# Notebook: a three-helix minibinder against single-stranded DNA-binding protein

## The target and the starting design

The target was a single-stranded DNA-binding protein, a member of the family that coats and protects exposed DNA strands. The binder was a 71-residue minibinder. The structures, contacts and binding labels in this notebook all come from computation, not from experiment.

Target sequence: MAGSLNKVLLIGRLGADPEIKQMVNGKSVARLSLATSQSWKDKTTGEKKEKTEWHRIVVFNDGLVNVVQQYLKKGAQIYVEGQIATRKWKDEQSGQDKYSTEIVIQGYNSSLTMLGGGNTGGGIQNDNTQGPANNFEDSPQTSNDMDDEIPF

Starting design: PPPPELAAENLSEEERPRVMLRLLRMAMRTGDVELRKRYLEWAVAPLDEEDAWIYRRLFMMELRERMARQQ

Folding the sequences together gives this model.
Amino acid sequence: MAGSLNKVLLIGRLGADPEIKQMVNGKSVARLSLATSQSWKDKTTGEKKEKTEWHRIVVFNDGLVNVVQQYLKKGAQIYVEGQIATRKWKDEQSGQDKYSTEIVIQGYNSSLTMLGGGNTGGGIQNDNTQGPANNFEDSPQTSNDMDDEIPF
Amino acid sequence: PPPPELAAENLSEEERPRVMLRLLRMAMRTGDVELRKRYLEWAVAPLDEEDAWIYRRLFMMELRERMARQQ
């Protein structure tokens, strides 16, 4: 297949305390709600505009989950590098397809860095950021379209 | 669909996580791609869609890591 890139870079603040899920196999996963905002003046009307986007983030690396659990609270500012994954399911009651877009923090191509209010702390990396990014069309982090069709 | 003895409606609340974990282990150990897919889907079938998605991703991460170590 031709090369592709799936990478998301965000700086924002947590809108809620992280949610930690303990899984049956002993692994933990963290869910984060991250807000990013921008403001501008509308060229046509002169009005100040503000737009906040909410991002769903899922952290799969046990080491990063421990950091999230110990140090992150509502309002914390973080920098993340991750990948977009969309999960699709059929709603049992309506029979309609439903979708949720997640930013996944896992593996070699991801990172999460805590930023202090004006005093940026050290980064927390969970991977080798020198990996070959542009040749990862088969990357396991390139998620849900591949998950349904991977033959194993 | 899973065999009746593995179906969630035939398992107590204490049995469900144990059976799920067993199915995940069976999926991890088999070399048969179709059987792996079957066991994984049986393991996650009783879960809501988010949890199932999470377990599938955790499974795939572990599988890929094991395959890389064998190379």

The first incumbent met the target mainly through its third helix. Trp53 of the binder lay against target Val58, Phe60, Arg87, Glu102 and Val104. Ile54 and Leu58 covered a greasy patch built around target Met23, Val29 and Phe60, and Tyr55 added a side-chain hydrogen bond to the backbone of target Val24. Around this core sat charged partners: binder Glu50 paired with target Arg31, and binder Asp51 with target Lys21. Binder Arg57 lay over target Phe60 and Val104 and hydrogen-bonded to Gln106, while Met61 touched Phe60 and Gln106. Helix 1 contributed less, with Pro17 on target Val24 and Leu21 on Asn25.

## Trial 1: lysine 37 to glutamate, glutamate 50 to aspartate

In silico, the affinity of the variant with lysine 37 to glutamate and glutamate 50 to aspartate was on par with that of the incumbent, which stayed in place. Residue 37, on helix 2, had no steady contact with the target in either form. At position 50 the shorter acid gave up its pairing with target Arg31 and formed one with Arg87 instead. Swapping one arginine partner for another may be why little changed.

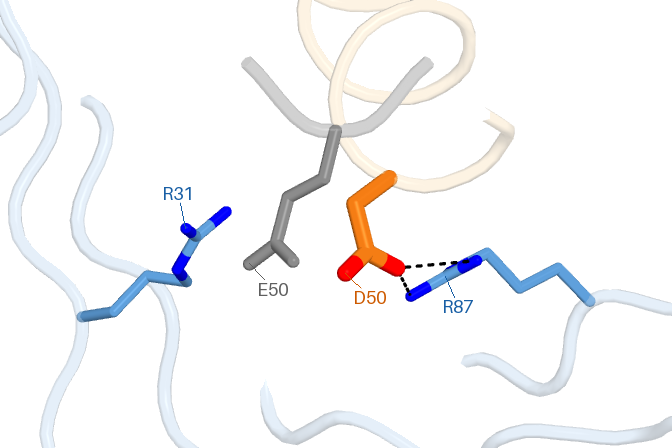
Binder glutamate 50 to aspartate, with the old side chain in gray, the new one in orange, and target Arg31 and Arg87 in blue. Only one of the repeated predictions is pictured each time, with dashes for its possible hydrogen bonds; the description keeps to bonds found in a majority of the models.

## Trial 2: arginine 57 to valine, leucine 58 to phenylalanine

Per the model, binding after arginine 57 to valine and leucine 58 to phenylalanine moved upward relative to the incumbent, and the pair was carried forward. Val57 kept only the contact with target Phe60, losing Val104 and the hydrogen bond to Gln106. Phe58 covered the same four target residues as the leucine had: Met23, Lys27, Val29 and Phe60. The pose also shifted. A larger, aromatic side chain probably suits this mostly greasy patch, though the trial did not separate the two mutations.

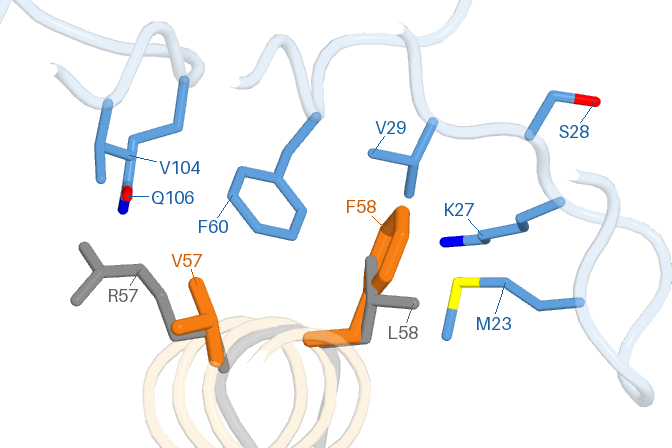
Binder leucine 58 to phenylalanine and arginine 57 to valine, near target Met23, Lys27, Ser28, Val29, Phe60, Val104 and Gln106.

## Trial 3: leucine 21 to glutamate, glutamate 50 to alanine

Here was the call for leucine 21 to glutamate with glutamate 50 to alanine: predicted binding was down, and the incumbent was kept. Leu21 had rested on target Val24 and Asn25, where Glu21 made only glancing contact. Glu50 had by now gained salt bridges to target Arg31, Arg56 and Arg87; alanine, with no charge, kept just a light touch on Arg31 and Arg87. The lost charge pairing is a plausible reason, but the mutations came together and the pose moved.

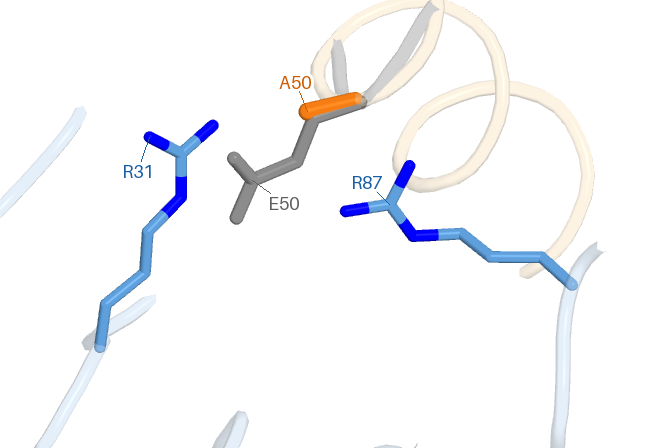
Binder glutamate 50 to alanine, with the old binder laid onto the new pose, beside target Arg31 and Arg87.

## Trial 4: methionine 28 to glutamate, glutamate 50 to alanine

Under the variant with methionine 28 to glutamate and glutamate 50 to alanine, interaction with the target was predicted to be essentially unaffected, so the incumbent stood. Residue 28 met nothing on the target before or after. Ala50 again dropped the three arginine salt bridges, but in the shifted pose binder Glu13 paired with target Lys21 and Asp51 with Arg31. Those new charge pairs may have offset the loss, even as Ile54 let go of target Met23 and Phe60.

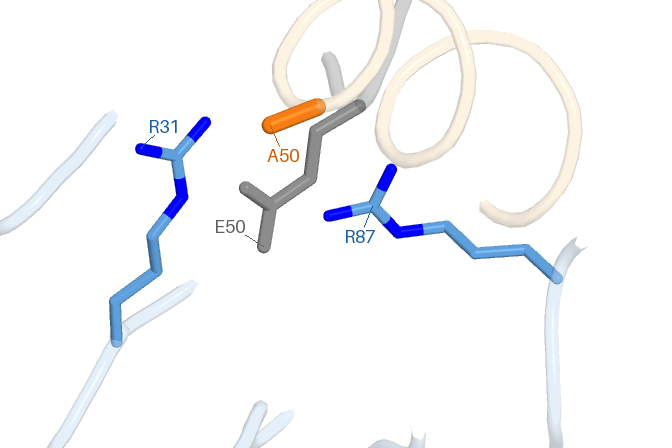
Binder glutamate 50 to alanine in this variant, with the old binder laid onto the new pose, beside target Arg31 and Arg87.

## Trial 5: glutamate 49 to aspartate, glutamate 50 to arginine, phenylalanine 58 to valine, arginine 64 to alanine

Glutamate 49 to aspartate, glutamate 50 to arginine, phenylalanine 58 to valine and arginine 64 to alanine in the binder, when compared with the incumbent, produced much looser predicted binding. The set was dropped. In the incumbent, Glu49 lay on target Arg87 and Trp89 and paired with Arg87, Glu50 served the three arginines, Phe58 filled the greasy patch, and Arg64 grazed Gln106. The model could not place the variant reliably, so its new contacts are unknown. Arginine at 50 would bring positive charge towards target arginines, a likely handicap, though only one of four changes.

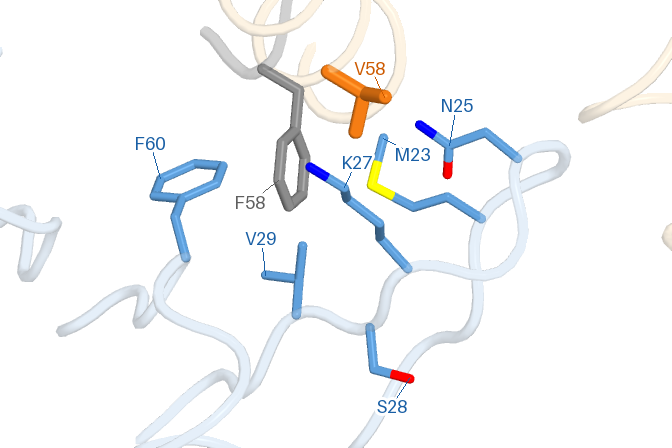
Binder phenylalanine 58 to valine, laid onto the earlier design's pose, near target Met23, Asn25, Lys27, Ser28, Val29 and Phe60.

## Trial 6: glutamate 49 to aspartate, glutamate 50 to aspartate

It was glutamate 49 to aspartate with glutamate 50 to aspartate that was evaluated, and the resulting binder was predicted to be a far looser binder of the target than the incumbent, which remained. Asp49 still touched target Trp89 but lost both its packing on Arg87 and its salt bridge there. Asp50 kept a salt bridge to Arg87 while losing those to Arg31 and Arg56. One reading is that aspartate's shorter side chain serves this arginine-rich edge less well, but the trial could not apportion the loss between the two sites.

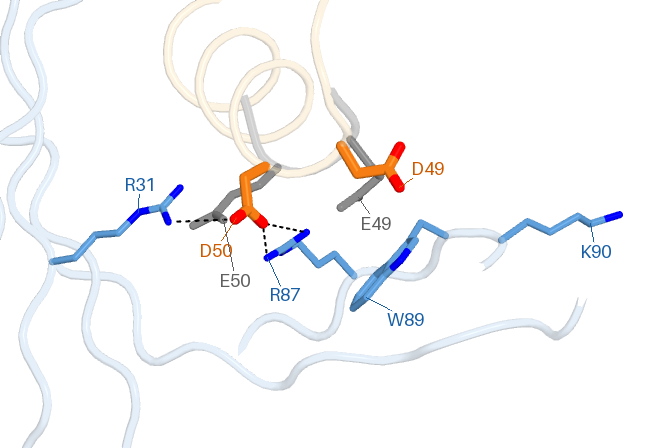
Binder glutamate 50 to aspartate and glutamate 49 to aspartate, with the old binder laid onto the new pose, near target Arg31, Arg87, Trp89 and Lys90.

## Trial 7: leucine 21 to glutamate, methionine 28 to glutamate, tryptophan 42 to tyrosine, glutamate 50 to alanine

In silico, the affinity of the variant with leucine 21 to glutamate, methionine 28 to glutamate, tryptophan 42 to tyrosine and glutamate 50 to alanine improved over the incumbent. All four mutations were carried forward. Glu21 only brushed target Val24, positions 28 and 42 met nothing on the target, and Ala50 again gave up its salt bridges. With the pose shifted, Asp51 paired with target Arg31, Phe58 reached Val24 and Pro17 reached Gln22, while Trp53 and Ile54 lost some contacts. This list of gains and losses does not clearly explain the improvement.

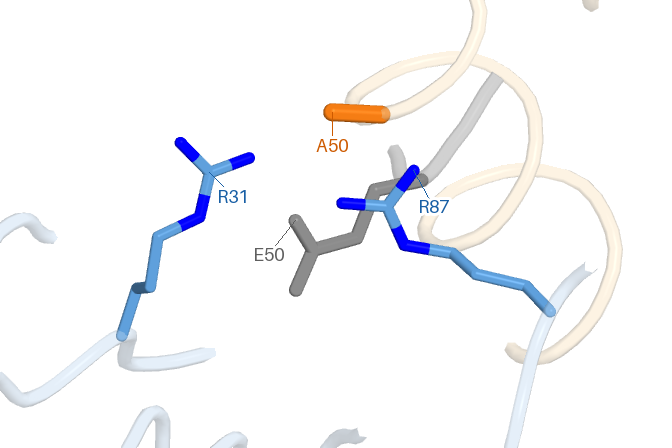
Binder glutamate 50 to alanine in the fourfold variant, with the old binder laid onto the new pose, beside target Arg31 and Arg87.

## Trial 8: proline 17 to valine, methionine 20 to leucine, glutamate 65 to arginine, arginine 69 to leucine

Per the model, binding after proline 17 to valine, methionine 20 to leucine, glutamate 65 to arginine and arginine 69 to leucine moved sharply downward relative to the incumbent, which was retained. Val17 held target Gln22 and Val24 and added Met23; Leu20 kept Val24 but lost Met23. On helix 3, Glu65 had formed a salt bridge with target Lys27, and Arg65 instead put like charge beside it. That reversal is the likeliest cost, although Leu69 removed another positive charge from near the same lysine.

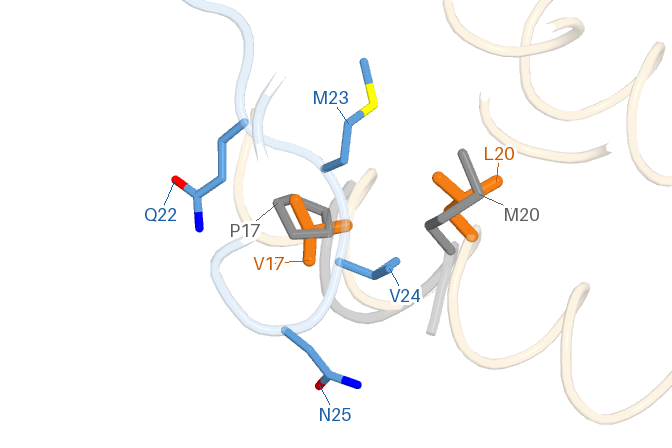
Binder proline 17 to valine and methionine 20 to leucine, near target Gln22, Met23, Val24 and Asn25.

## Trial 9: glutamate 49 to phenylalanine, tryptophan 53 to isoleucine

Here was the call for glutamate 49 to phenylalanine with tryptophan 53 to isoleucine: predicted binding was far down, and neither mutation was kept. Phe49 held target Trp89 and picked up Lys98 and Ser100, but gave up Arg87 and the salt bridge to it. Ile53 exchanged the tryptophan's contacts with Arg87 and Glu102 for Trp89 and Ser100. The loss of an acid from beside Arg87 probably hurt, as may the loss of the broad tryptophan.

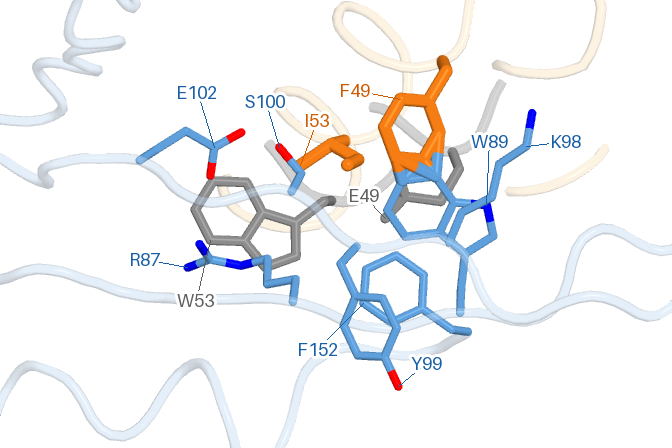
Binder tryptophan 53 to isoleucine and glutamate 49 to phenylalanine, near target Arg87, Trp89, Lys98, Tyr99, Ser100, Glu102 and Phe152.

## Trial 10: alanine 50 to glycine, isoleucine 54 to valine, arginine 64 to tryptophan, glutamate 65 to phenylalanine

Under the variant with alanine 50 to glycine, isoleucine 54 to valine, arginine 64 to tryptophan and glutamate 65 to phenylalanine, interaction with the target was predicted to be strongly disfavoured. The incumbent stayed. There, Ala50 lightly touched target Arg31 and Arg87, Ile54 sat on Val29, Arg64 paired with Asp147, and Glu65 paired with Lys27. The variant's own interface could not be modelled with confidence. Replacing both charged residues with uncharged aromatics rules out those two salt bridges, which may account for part of the drop.

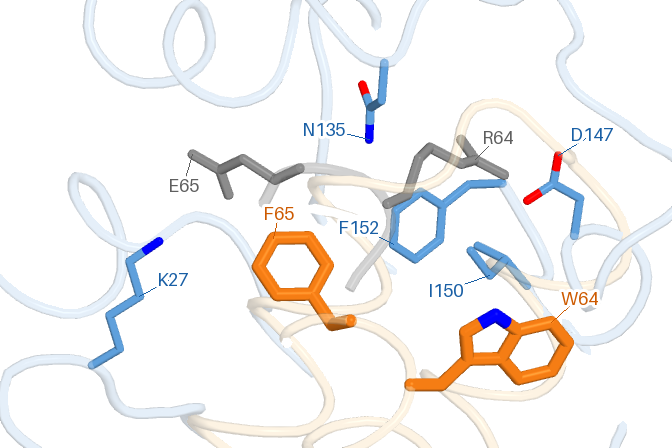
Binder arginine 64 to tryptophan and glutamate 65 to phenylalanine, laid onto the earlier design's pose, near target Lys27, Asn135, Asp147, Ile150 and Phe152.

## Trial 11: proline 17 to alanine, valine 57 to proline

Proline 17 to alanine with valine 57 to proline in the binder, when compared with the incumbent, produced much looser predicted binding, and was set aside. Pro17 had rested on target Gln22 and Val24, and Val57 on Phe60, Pro151 and Phe152. No dependable arrangement emerged for the variant. Proline is a poor fit within a helix, so Pro57 may have disturbed the helix that carries most of the interface.

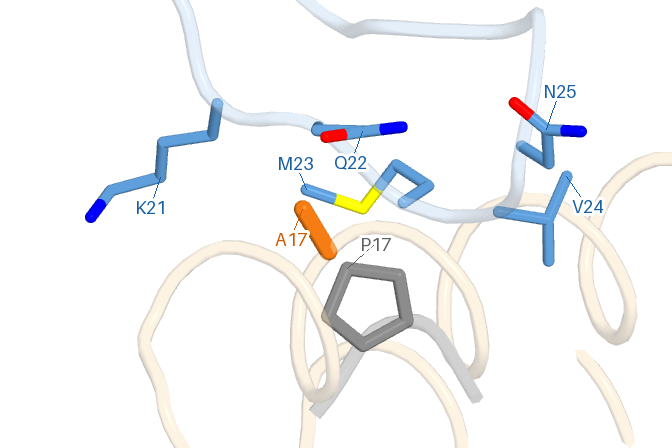
Binder proline 17 to alanine, laid onto the earlier design's pose, near target Lys21, Gln22, Met23, Val24 and Asn25.

## Trial 12: glutamate 21 to methionine, alanine 50 to glutamate

It was glutamate 21 to methionine with alanine 50 to glutamate that was evaluated, and the resulting binder was predicted to be looser than the incumbent, which held its place. Met21 gained contact with target Val24 and Asn25, and Glu50 regained salt bridges to Arg31 and Arg56. In the shifted pose, however, Asp51 lost its pairing with Arg31, Pro17 lost Gln22 and Phe58 lost Val24. The local gains do not explain the weaker prediction.

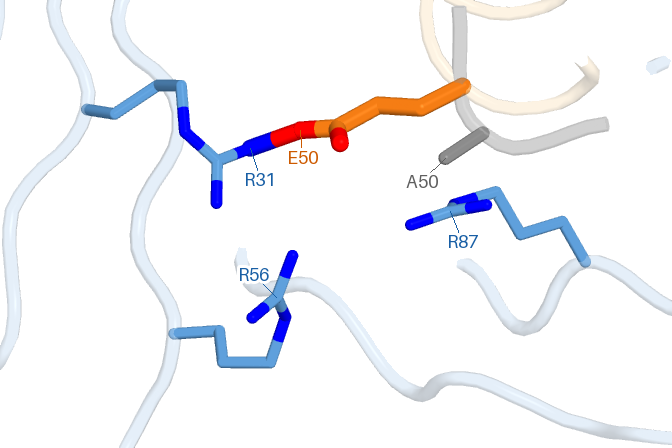
Binder alanine 50 to glutamate, near target Arg31, Arg56 and Arg87.

## Trial 13: glutamate 21 to asparagine, leucine 24 to isoleucine

In silico, the affinity of the variant with glutamate 21 to asparagine and leucine 24 to isoleucine declined greatly relative to the incumbent, so nothing was carried forward. Asn21 made firmer contact with target Val24 than the glutamate had, while Ile24 lost the faint touch Leu24 had made on that same residue. Changes this small at the interface do not account for so large a drop.

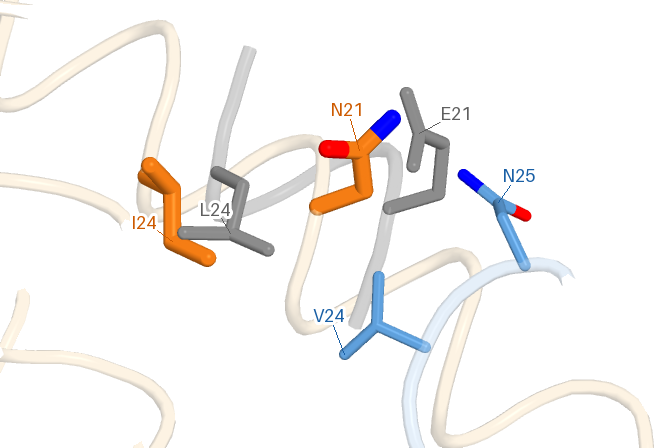
Binder glutamate 21 to asparagine and leucine 24 to isoleucine, near target Val24 and Asn25.

## Trial 14: glutamate 5 to tryptophan, isoleucine 54 to leucine

Per the model, binding after glutamate 5 to tryptophan and isoleucine 54 to leucine moved upward relative to the incumbent, and both mutations were carried forward. Residue 5, in a loop, met nothing on the target in either form. Ile54 had rested on target Val29 alone; Leu54 reached Met23, Val29, Val58 and Phe60. That wider greasy contact is the likelier source of the gain, but the mutations were not tested apart.

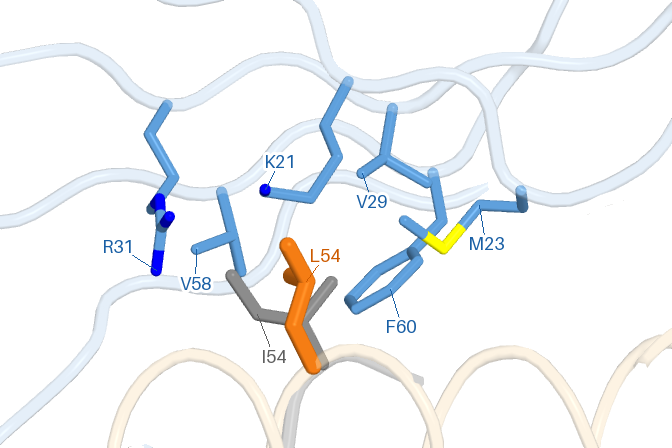
Binder isoleucine 54 to leucine, near target Lys21, Met23, Val29, Arg31, Val58 and Phe60.

## Trial 15: glutamate 49 to aspartate, valine 57 to leucine, phenylalanine 58 to tyrosine, methionine 60 to leucine

Here was the call for glutamate 49 to aspartate, valine 57 to leucine, phenylalanine 58 to tyrosine and methionine 60 to leucine: predicted binding was far down, and the incumbent remained. It had Glu49 paired with target Arg87, Val57 on Phe60, Pro151 and Phe152, Phe58 on Met23, Val24, Lys27 and Phe60, and Met60 on Ile150 and Pro151. The variant's contacts could not be predicted reliably. Tyrosine's added hydroxyl may sit poorly in a mainly greasy patch, but any of the four changes could have contributed.

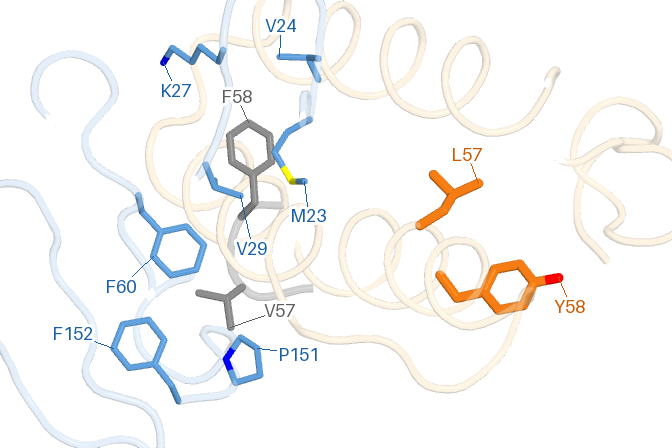
Binder phenylalanine 58 to tyrosine and valine 57 to leucine, laid onto the earlier design's pose, near target Met23, Val24, Lys27, Val29, Phe60, Pro151 and Phe152.

## Trial 16: phenylalanine 58 to isoleucine, methionine 60 to isoleucine

Under the variant with phenylalanine 58 to isoleucine and methionine 60 to isoleucine, interaction with the target was predicted to be strongly disfavoured, and the incumbent was kept. Phe58 had covered target Met23, Val24, Lys27 and Phe60, and Met60 had touched Ile150 and Pro151. Once more the model offered no trustworthy interface. Isoleucine is smaller than phenylalanine and lacks its ring, which may have left the patch less well filled.

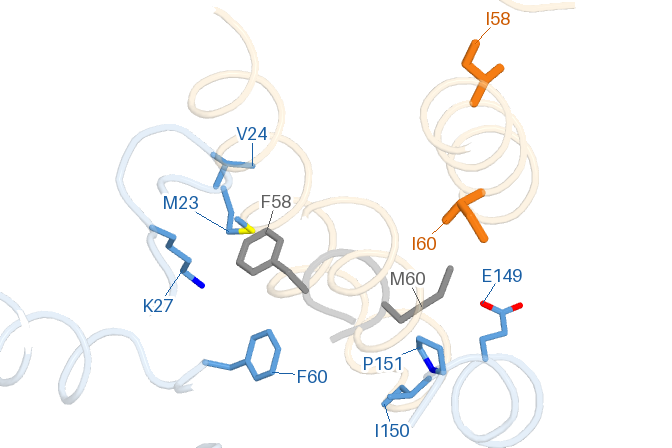
Binder methionine 60 to isoleucine and phenylalanine 58 to isoleucine, laid onto the earlier design's pose, near target Met23, Val24, Lys27, Phe60, Glu149, Ile150 and Pro151.

## The final design

The overall best was the variant from trial 14, predicted to bind far better than the starting design. It combined the mutations carried forward from trials 2, 7 and 14.

Final design: PPPPWLAAENLSEEERPRVMERLLRMAERTGDVELRKRYLEYAVAPLDEADAWLYRVFFMMELRERMARQQ

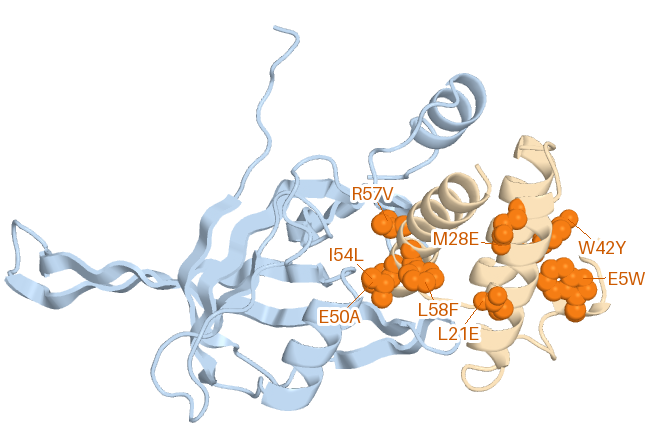
The whole final complex, with the target in pale blue, the binder in pale orange, and the side chains that differ from the start shown as orange spheres.

## What this target wants from a binder

The predictions favor a third helix that sets a greasy face against target Met23, Val29, Val58 and Phe60. Position 58 favors phenylalanine: valine, tyrosine and isoleucine all appeared in variants predicted to be far weaker, though always beside other mutations. Position 54 favors leucine, with its broader reach, over isoleucine. Trp53 and Met60 are best kept, and valine suits position 57, where proline and leucine both featured in much weaker combinations.

Charge matters around that face. Glutamate at 49, beside target Arg87 and Trp89, looks valuable: aspartate in three combinations and phenylalanine in one all came with large predicted losses. Glutamate at 65 suits target Lys27, and arginine there is best avoided. Asp51, paired with target Lys21 and Arg31 in the final model, was never varied.

Other positions call for caution. At 50, glutamate, aspartate and alanine each appeared in acceptable designs, so salt bridges there seem helpful but not essential. On helix 1, Pro17 is the safer choice, since valine and alanine came only in much weaker sets. Glutamate at 21 belongs to the best design despite making little contact, and its value seems to depend on the mutations around it. More contacts at one site did not reliably mean stronger predicted binding.